Tuning a nanobody against an Ecp2 effector domain

The target was an Ecp2 effector domain-containing protein from a fungus of the sordariomyceta: MQFWALLTAVMATVVSAFPLEAAEDTGVTFYEHVNFAGYHYTIPSINRCWPMPQTISQKVSSVRFSRSGVSCAVFRNRSCLPPVLYAGIRETIRDLHLIGIGDEVGSVFCSGINRDDALNEEWLDGWL

The starting binder was a nanobody: EVQLVESGGGLVQAGGSLRLSCVASGISLKGMLLAWYRQPPGNERDWVATIENEETHYADSVKGRFTVSRDNAKNTLYLQMNSLEPEDTATYYCWDLIVNIWGQGTLVTVSS

This is the structural model for those sequences.
């Protein structure tokens, strides 16, 4: 009795040590289909490169931003290496084909931006 | 306002070294995806190096000669350029890909 209880407690603490908190921190979700349909992937954290899961790699057709203050660069390769597909995505786009990158995203790098960054509104057309 | 300002360019003989600096204001470079690009005379901008946290990547033409680094305390991106060749002659630009802001560039001229 006493020895089995100790083993059970160890297993319970290991299970509870891994919550799904990473999915809630960024508010940036990539979707397989336009209009936020199909398989999806929420970026686990900011300030690093995340490859798309194989389920949506190079199928990504929409992106949802549920919070402000995050901006992303997206790439065809899985390692956020040049050339960039699109720099400075910071708002929801229901159809990525409309900006010429539908079904092309293989990786993403998102970072936090503060209100000071938003004061430079001319950066939105950096490709042009 | 957000600005990136490059400095440290100049004329150097082949085999020489230069260190370029890119100072940011209005935004922190910490946690950003940052790159150096260069534009040779009469050509388009070419990728040189990228830094992500502490992970670095280089174009094949500069690998082993150039080193990108970031000093978060000084909010500055660096490019150490060693063993310079005449083909390295270009205007060098820093780029923050996350906010899509470029610096104005600094000219590097390598004479043979």
């Amino acid at each position: 009795m006493q020895f089995w209880a100790l083993l059970t407690a160890v297993m319970a603490t290991v299970v509870s040590a891994f919550p799904l908190e990473a999915a809630e921190d960024t508010g940036v979700t990539f979707y397989e289909h336009v209009n936020f349909a199909g398989y999806h992937y929420t970026i686990p954290s900011i300030n690093r490169c995340w490859p798309m899961p194989q389920t949506i790699s190079q199928k990504v057709s929409s992106v949802r931003f549920s919070r402000s203050g995050v901006s992303c660069a997206v790439f065809r390769n899985r390692s956020c290496l040049p050339p960039v597909l699109y720099a400075g995505i910071r708002e929801t786009i229901r159809d990525l084909h409309l900006i010429g990158i539908g079904d092309e995203v293989g990786s993403v790098f998102c970072s936090g931006i503060n209100r000071d960054d938003a004061l430079n509104e001319e950066w939105l057309d950096g490709w042009l | 306002e957000v600005q990136l300002v490059e400095s440290g360019g100049g004329l150097v003989q082949a085999g020489g070294s230069l260190r370029l600096s890119c100072v940011a204001s209005g935004i922190s470079l910490k946690g950003m995806l940052l790159a150096w690009y260069r534009q040779p005379p009469g050509n388009e901008r070419d990728w040189v190096a990228t830094i992500e946290n502490e992970e670095t990547h280089y174009a094949d033409s500069v690998k082993g000669r150039f080193t990108v680094s970031r000093d978060n305390a000084k909010n500055t991106l660096y490019l150490q350029m060693n063993s310079l060749e005449p083909e390295d002659t270009a205007t060098y630009y820093c780029w923050d890909l996350i906010v899509n802001i470029w610096g104005q560039g600094t000219l590097v001229t390598v004479s043979s």

The site combined target strands, carrying Ser71, Ala73, Phe75, Ala87, Gly88, Phe109 and Ser111, with loops that included Asn47 to Cys49, Cys80 to Pro82, Val84, Arg90 and Ile113. All three of the nanobody's binding loops, CDR1, CDR2 and CDR3, reached this surface. Residues are numbered sequentially along each chain, without an antibody numbering scheme.

Every structure, and every judgment that binding rose, fell or held, was computed rather than measured. Each trial made one substitution in the best design so far and was compared with it.

The first trial was Leu33→Lys in CDR1, where the leucine lay against the target's Phe75 and Phe109. Edited this way, the nanobody was predicted to bind far less strongly. The lysine still touched both rings and added a hydrogen bond to the backbone of target Cys80, while the binder's Glu52 lost its bond to the backbone of target Cys49. The likely trouble was a charge in an oily patch: an amine gives up water to sit there, and a new hydrogen bond need not repay that cost.

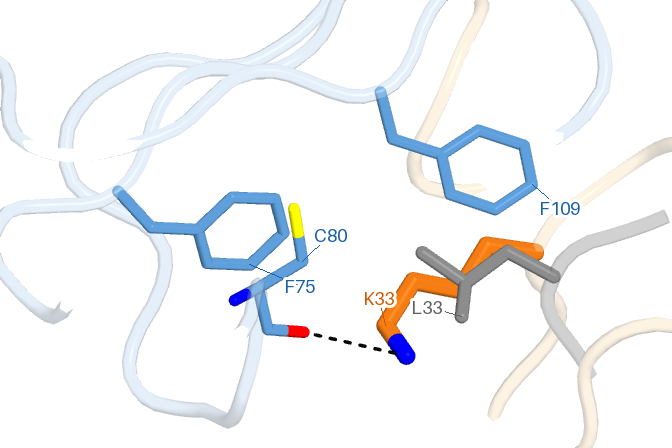
Leu33→Lys beside target Phe75, Cys80 and Phe109, with the old side chain gray, the new one orange and the target's residues blue. Only one of the repeated predictions is pictured each time, with dashes for its possible hydrogen bonds; the text goes by what most predictions agree on, which may be fewer bonds.

In CDR3, Ile98 rested on the target's Ser71, Phe109 and Ser111, and its backbone hydrogen-bonded to Ser71. With Ile98→Leu installed, the design was predicted to be a much inferior binder. The variant could not be placed reliably on the target, so its contacts were unknown. The two residues are isomers, but isoleucine branches closer to the backbone and favors an extended chain, so shape may have mattered here as much as oiliness.

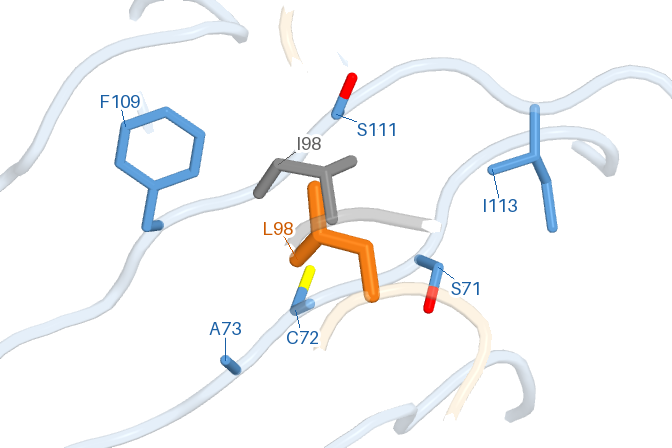
Ile98→Leu among target Ser71, Ala73, Phe109, Ser111 and Ile113.

Gly26→Ser changed a CDR1 residue that only grazed the target's Asp117. In this variant, predicted recognition of the target was intact, and the starting design stayed in place. The serine brushed target Asn114 instead. A position so far out on the rim probably had little to gain or lose from a small polar group.

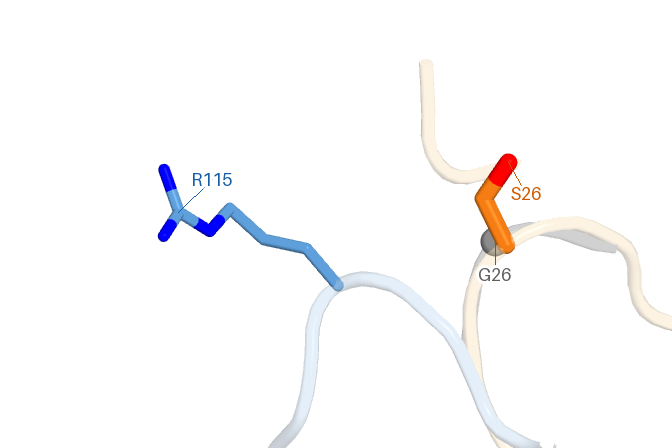
Gly26→Ser near target Arg115, with the old binder laid onto the new pose.

Met32→Asn replaced a CDR1 side chain that leaned on the target's Ser111. The computed verdict was greatly reduced binding. The asparagine did form a hydrogen bond to Ser111, so the contacts alone did not explain the drop. Perhaps the longer, nonpolar methionine covered the surface better or helped support its own loop.

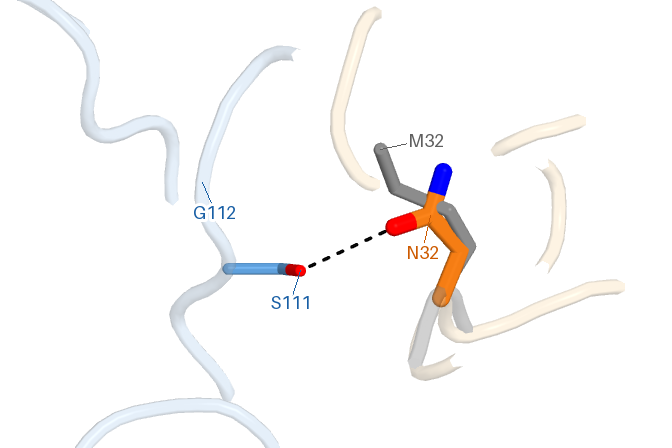
Met32→Asn beside target Ser111 and Gly112, with the old binder laid onto the new pose.

In CDR2, Asn53 hydrogen-bonded to the backbone of the target's Asn47. If Asn53→Asp were made, the prediction ran, binding would be essentially untouched, and the substitution was not carried forward. The aspartate held no lasting contact with the target. This suggested that the original bond was worth little, as is common where water can take a partner's place.

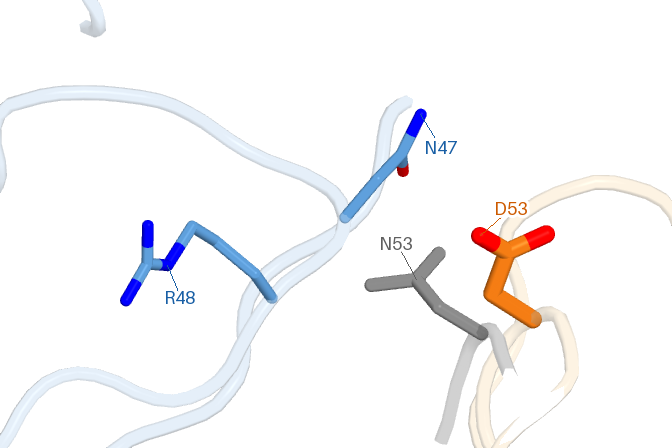
Asn53→Asp near target Asn47 and Arg48.

Leu97→Gly removed a CDR3 side chain that sat against the target's Phe75 and Val84. Grafting it onto the best design so far sharply loosened the predicted grip. The glycine just skimmed target Ala73 and Ala87, and the nanobody shifted. Binder Ile98 picked up target Cys110, but binder Glu52 and Asn53 lost their hydrogen bonds to the target's backbone. The leucine had probably filled a hydrophobic space that helped seat the whole binder.

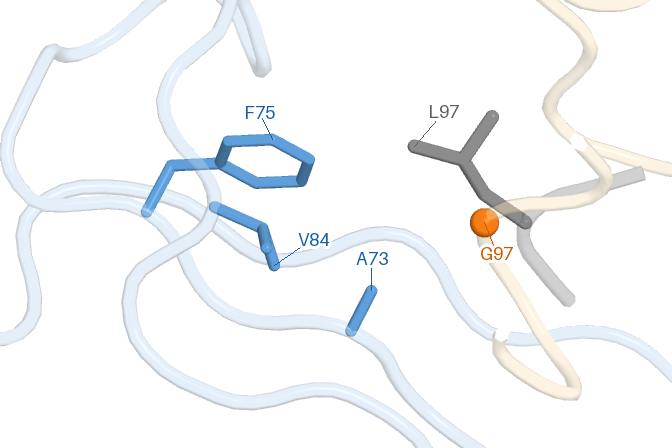
Leu97→Gly with target Ala73, Phe75 and Val84.

Further along CDR3, Asn100 touched the target's Ala87. Edited by Asn100→Gly, the nanobody was expected to bind much less strongly. No dependable model of the complex emerged. Glycine both removes a side chain and frees the backbone, and either could have unsettled the loop.

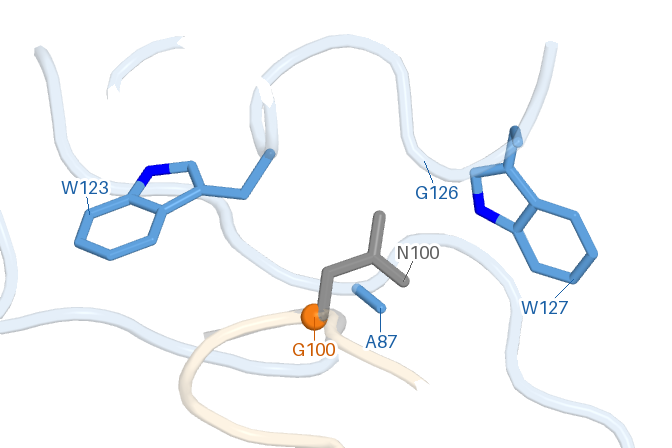
Asn100→Gly near target Ala87, Trp123, Gly126 and Trp127, with the variant laid onto the earlier design's pose.

Leu97→Glu returned to the leucine lying on the target's Phe75 and Val84. With glutamate installed, the design was predicted to be a far poorer binder. Its position on the target was too uncertain to read contacts from. A carboxylate is costly to bury among nonpolar groups, and together with the glycine result this suggested a need for hydrophobic bulk.

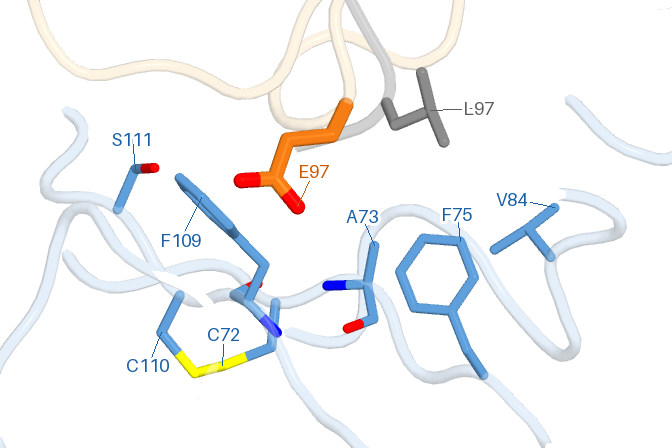
Leu97→Glu among target Ala73, Phe75, Val84 and Phe109, with the variant laid onto the earlier design's pose.

Asn100→Leu put a nonpolar residue of similar size where the asparagine met the target's Ala87. Predicted recognition was about the same in this variant, so the asparagine stayed. The leucine kept Ala87 and reached target Leu128, and binder Ile98 gained a backbone-to-backbone hydrogen bond with target Gly88. However, Ile98 lost its bond to target Ser71, binder Trp95 left target Val84, and binder Leu97 left target Phe75. The gains and losses seemed to cancel.

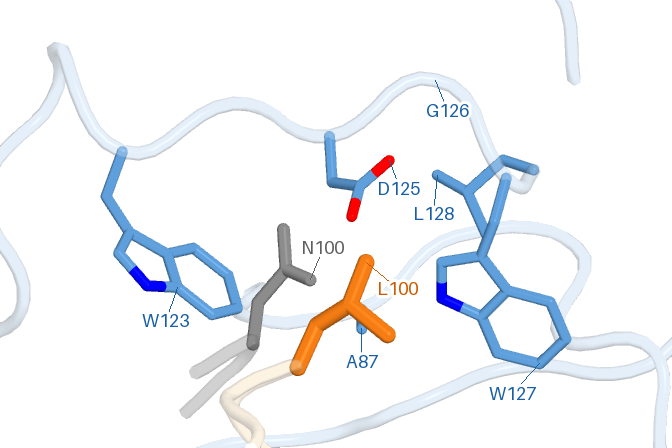
Asn100→Leu with target Ala87, Trp123, Trp127 and Leu128.

Thr50→Asp altered a CDR2 residue in only glancing contact with the target's Pro82. The predicted verdict was a steep fall in binding. The variant found no trustworthy placement, and so light an original contact did not account for that. One possibility was that the charge was unwelcome near the target's nonpolar Leu81 and Pro82; another was that threonine supported the nanobody's own structure.

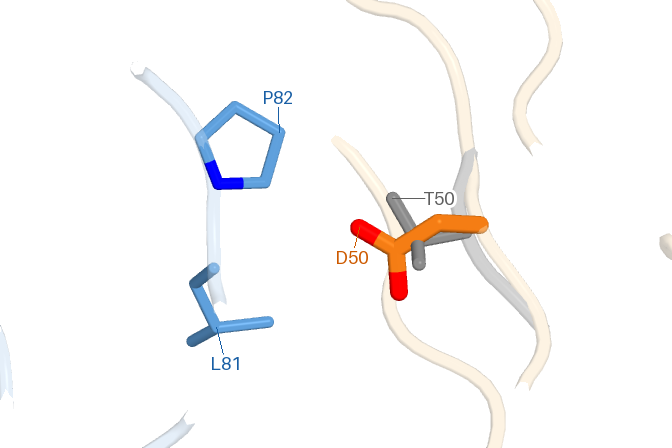
Thr50→Asp near target Leu81 and Pro82, with the variant laid onto the earlier design's pose.

Asn100→His brought a ring to the position facing the target's Ala87. If this substitution were made, binding was predicted to be badly compromised. The modelled complex was again unreliable. Since leucine was tolerated while glycine and histidine were not, the position may have needed a medium-sized side chain, with a rigid ring fitting poorly.

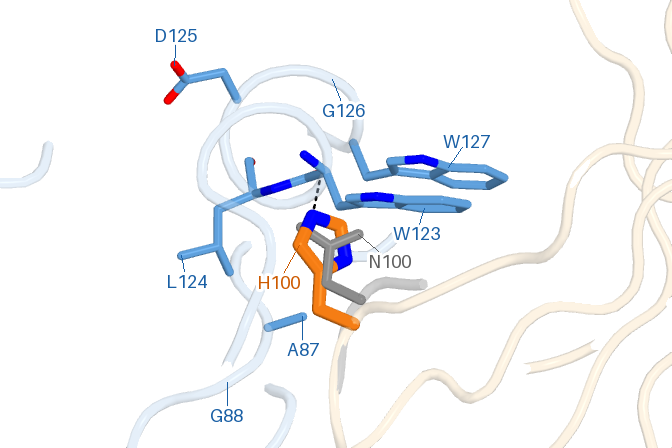
Asn100→His with target Ala87, Gly88, Trp123 and Trp127.

Val99 in CDR3 made only faint contact with the target's Arg90, Ile113 and Asp117. Grafting Val99→Arg onto the starting design tightened its predicted grip, and the variant became the best design so far. The arginine lay along Ile113, and its backbone hydrogen-bonded to Arg90. Its long carbon stem probably reached surface that valine could not. No salt bridge to Asp117 appeared, so there was no clear case for crediting the charge.

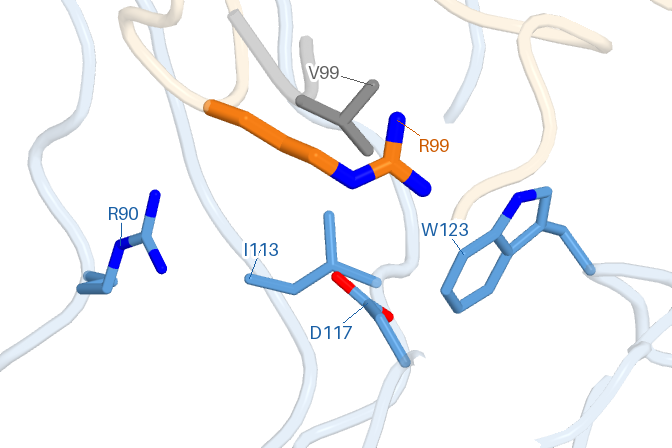
Val99→Arg with target Arg90, Ile113, Asp117 and Trp123.

Leu33→Trp, made with Arg99 in place, enlarged the CDR1 residue lying on the target's Phe75 and Phe109. So edited, the nanobody was predicted to bind far more weakly, and the leucine stayed. No convincing bound arrangement was found. Aromatic rings often pair well, but tryptophan was probably too large here. With the lysine result, this pointed to a spot that was selective for both size and nonpolar character.

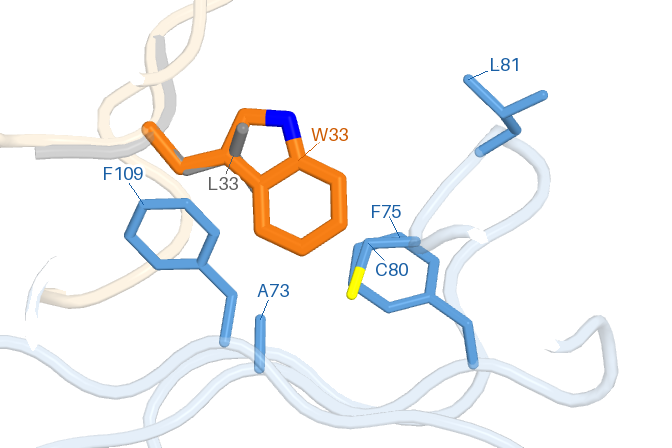
Leu33→Trp among target Phe75, Cys80, Leu81 and Phe109, with the variant laid onto the earlier design's pose.

Gly31 in CDR1 hydrogen-bonded through its backbone to the target's Ser111. With Gly31→Asn installed, the design was predicted to be a superior binder, and the substitution was kept alongside Arg99. The backbone bond survived, and the new side chain rested against target Asn47. Asparagine tolerates many of the backbone shapes that glycine adopts, which may have let it add contact without disturbing the loop.

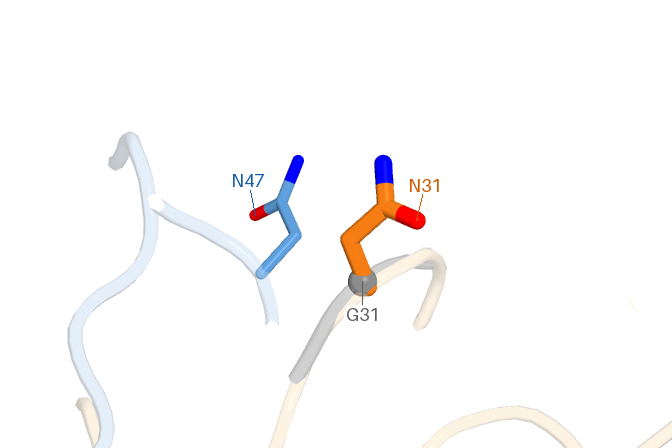
Gly31→Asn beside target Asn47, with the old binder laid onto the new pose.

Glu52→Met replaced a CDR2 residue that hydrogen-bonded to the backbone of the target's Cys49 and touched Phe109. Predicted recognition was better in this variant, which became the best design so far. The nanobody shifted, and the methionine gave up the hydrogen bond to lie against target Cys80 and Phe109. A flexible, uncharged chain probably suited these nonpolar neighbors better than a partly buried carboxylate had.

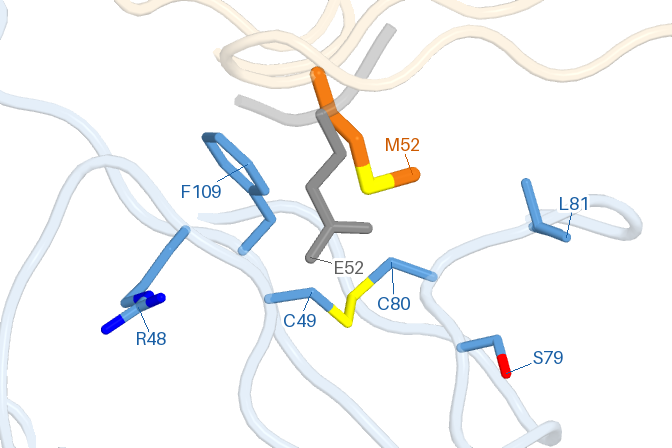
Glu52→Met with target Arg48, Cys49, Cys80 and Phe109.

Leu97→Ile came next, in a design where the CDR3 leucine touched the target's Phe75 and Val84 and shared a backbone-to-backbone hydrogen bond with target Gly88. The computed verdict was roughly unchanged binding, and leucine was retained. The isoleucine kept only the Val84 contact. Hydrophobic bulk seemed to matter more than exact branching here, in contrast to binder position 98.

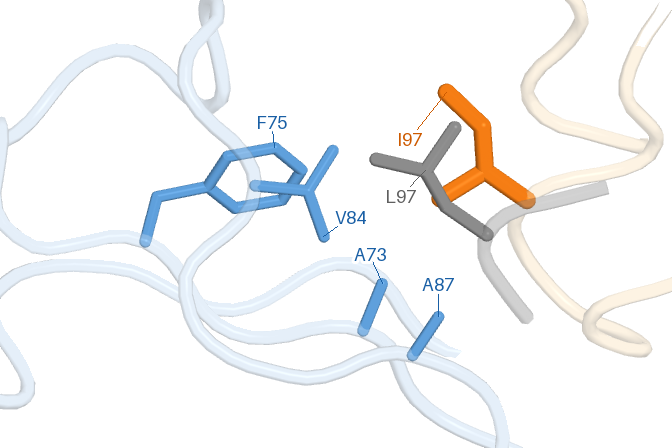
Leu97→Ile with target Ala73, Phe75, Val84 and Ala87.

The best design overall carried Gly31→Asn, Glu52→Met and Val99→Arg. It was predicted to bind far better than the starting nanobody, with a confidently modelled interface.

Its sequence was: EVQLVESGGGLVQAGGSLRLSCVASGISLKNMLLAWYRQPPGNERDWVATIMNEETHYADSVKGRFTVSRDNAKNTLYLQMNSLEPEDTATYYCWDLIRNIWGQGTLVTVSS

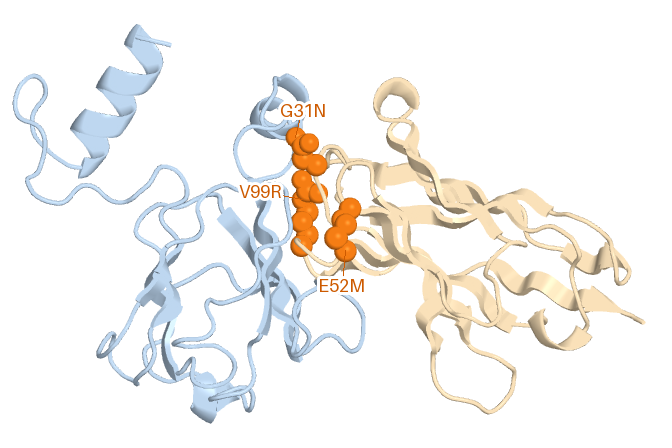
The whole final complex, with the target pale blue, the binder pale orange and the side chains that differ from the start as orange spheres.

For this target, the predictions favored well-fitted nonpolar side chains over the patch formed by Phe75, Val84 and Phe109. On the binder, that meant leucine at 33, leucine or isoleucine at 97, isoleucine at 98, and methionine at 52, reaching target Cys80. Binder Trp47, His57 and Trp95 also met the target's Leu81 to Val84 loop, though they were never varied.

Around that core, the predictions favored keeping binder Met32 on target Ser111 and Thr50 near target Pro82, with asparagine or leucine at 100. They rewarded added reach from binder Asn31 to target Asn47 and from binder Arg99 to target Ile113, with the backbones of binder residues 31, 97, 98 and 99 hydrogen-bonded to the target. Binder positions 26 and 53 accepted the modest changes tried. What they argued against was charge at binder positions 33, 50 or 97, a bulky ring at 33 or 100, glycine at 97 or 100, leucine at 98, and trading a nonpolar side chain for a hydrogen bond, as at 32.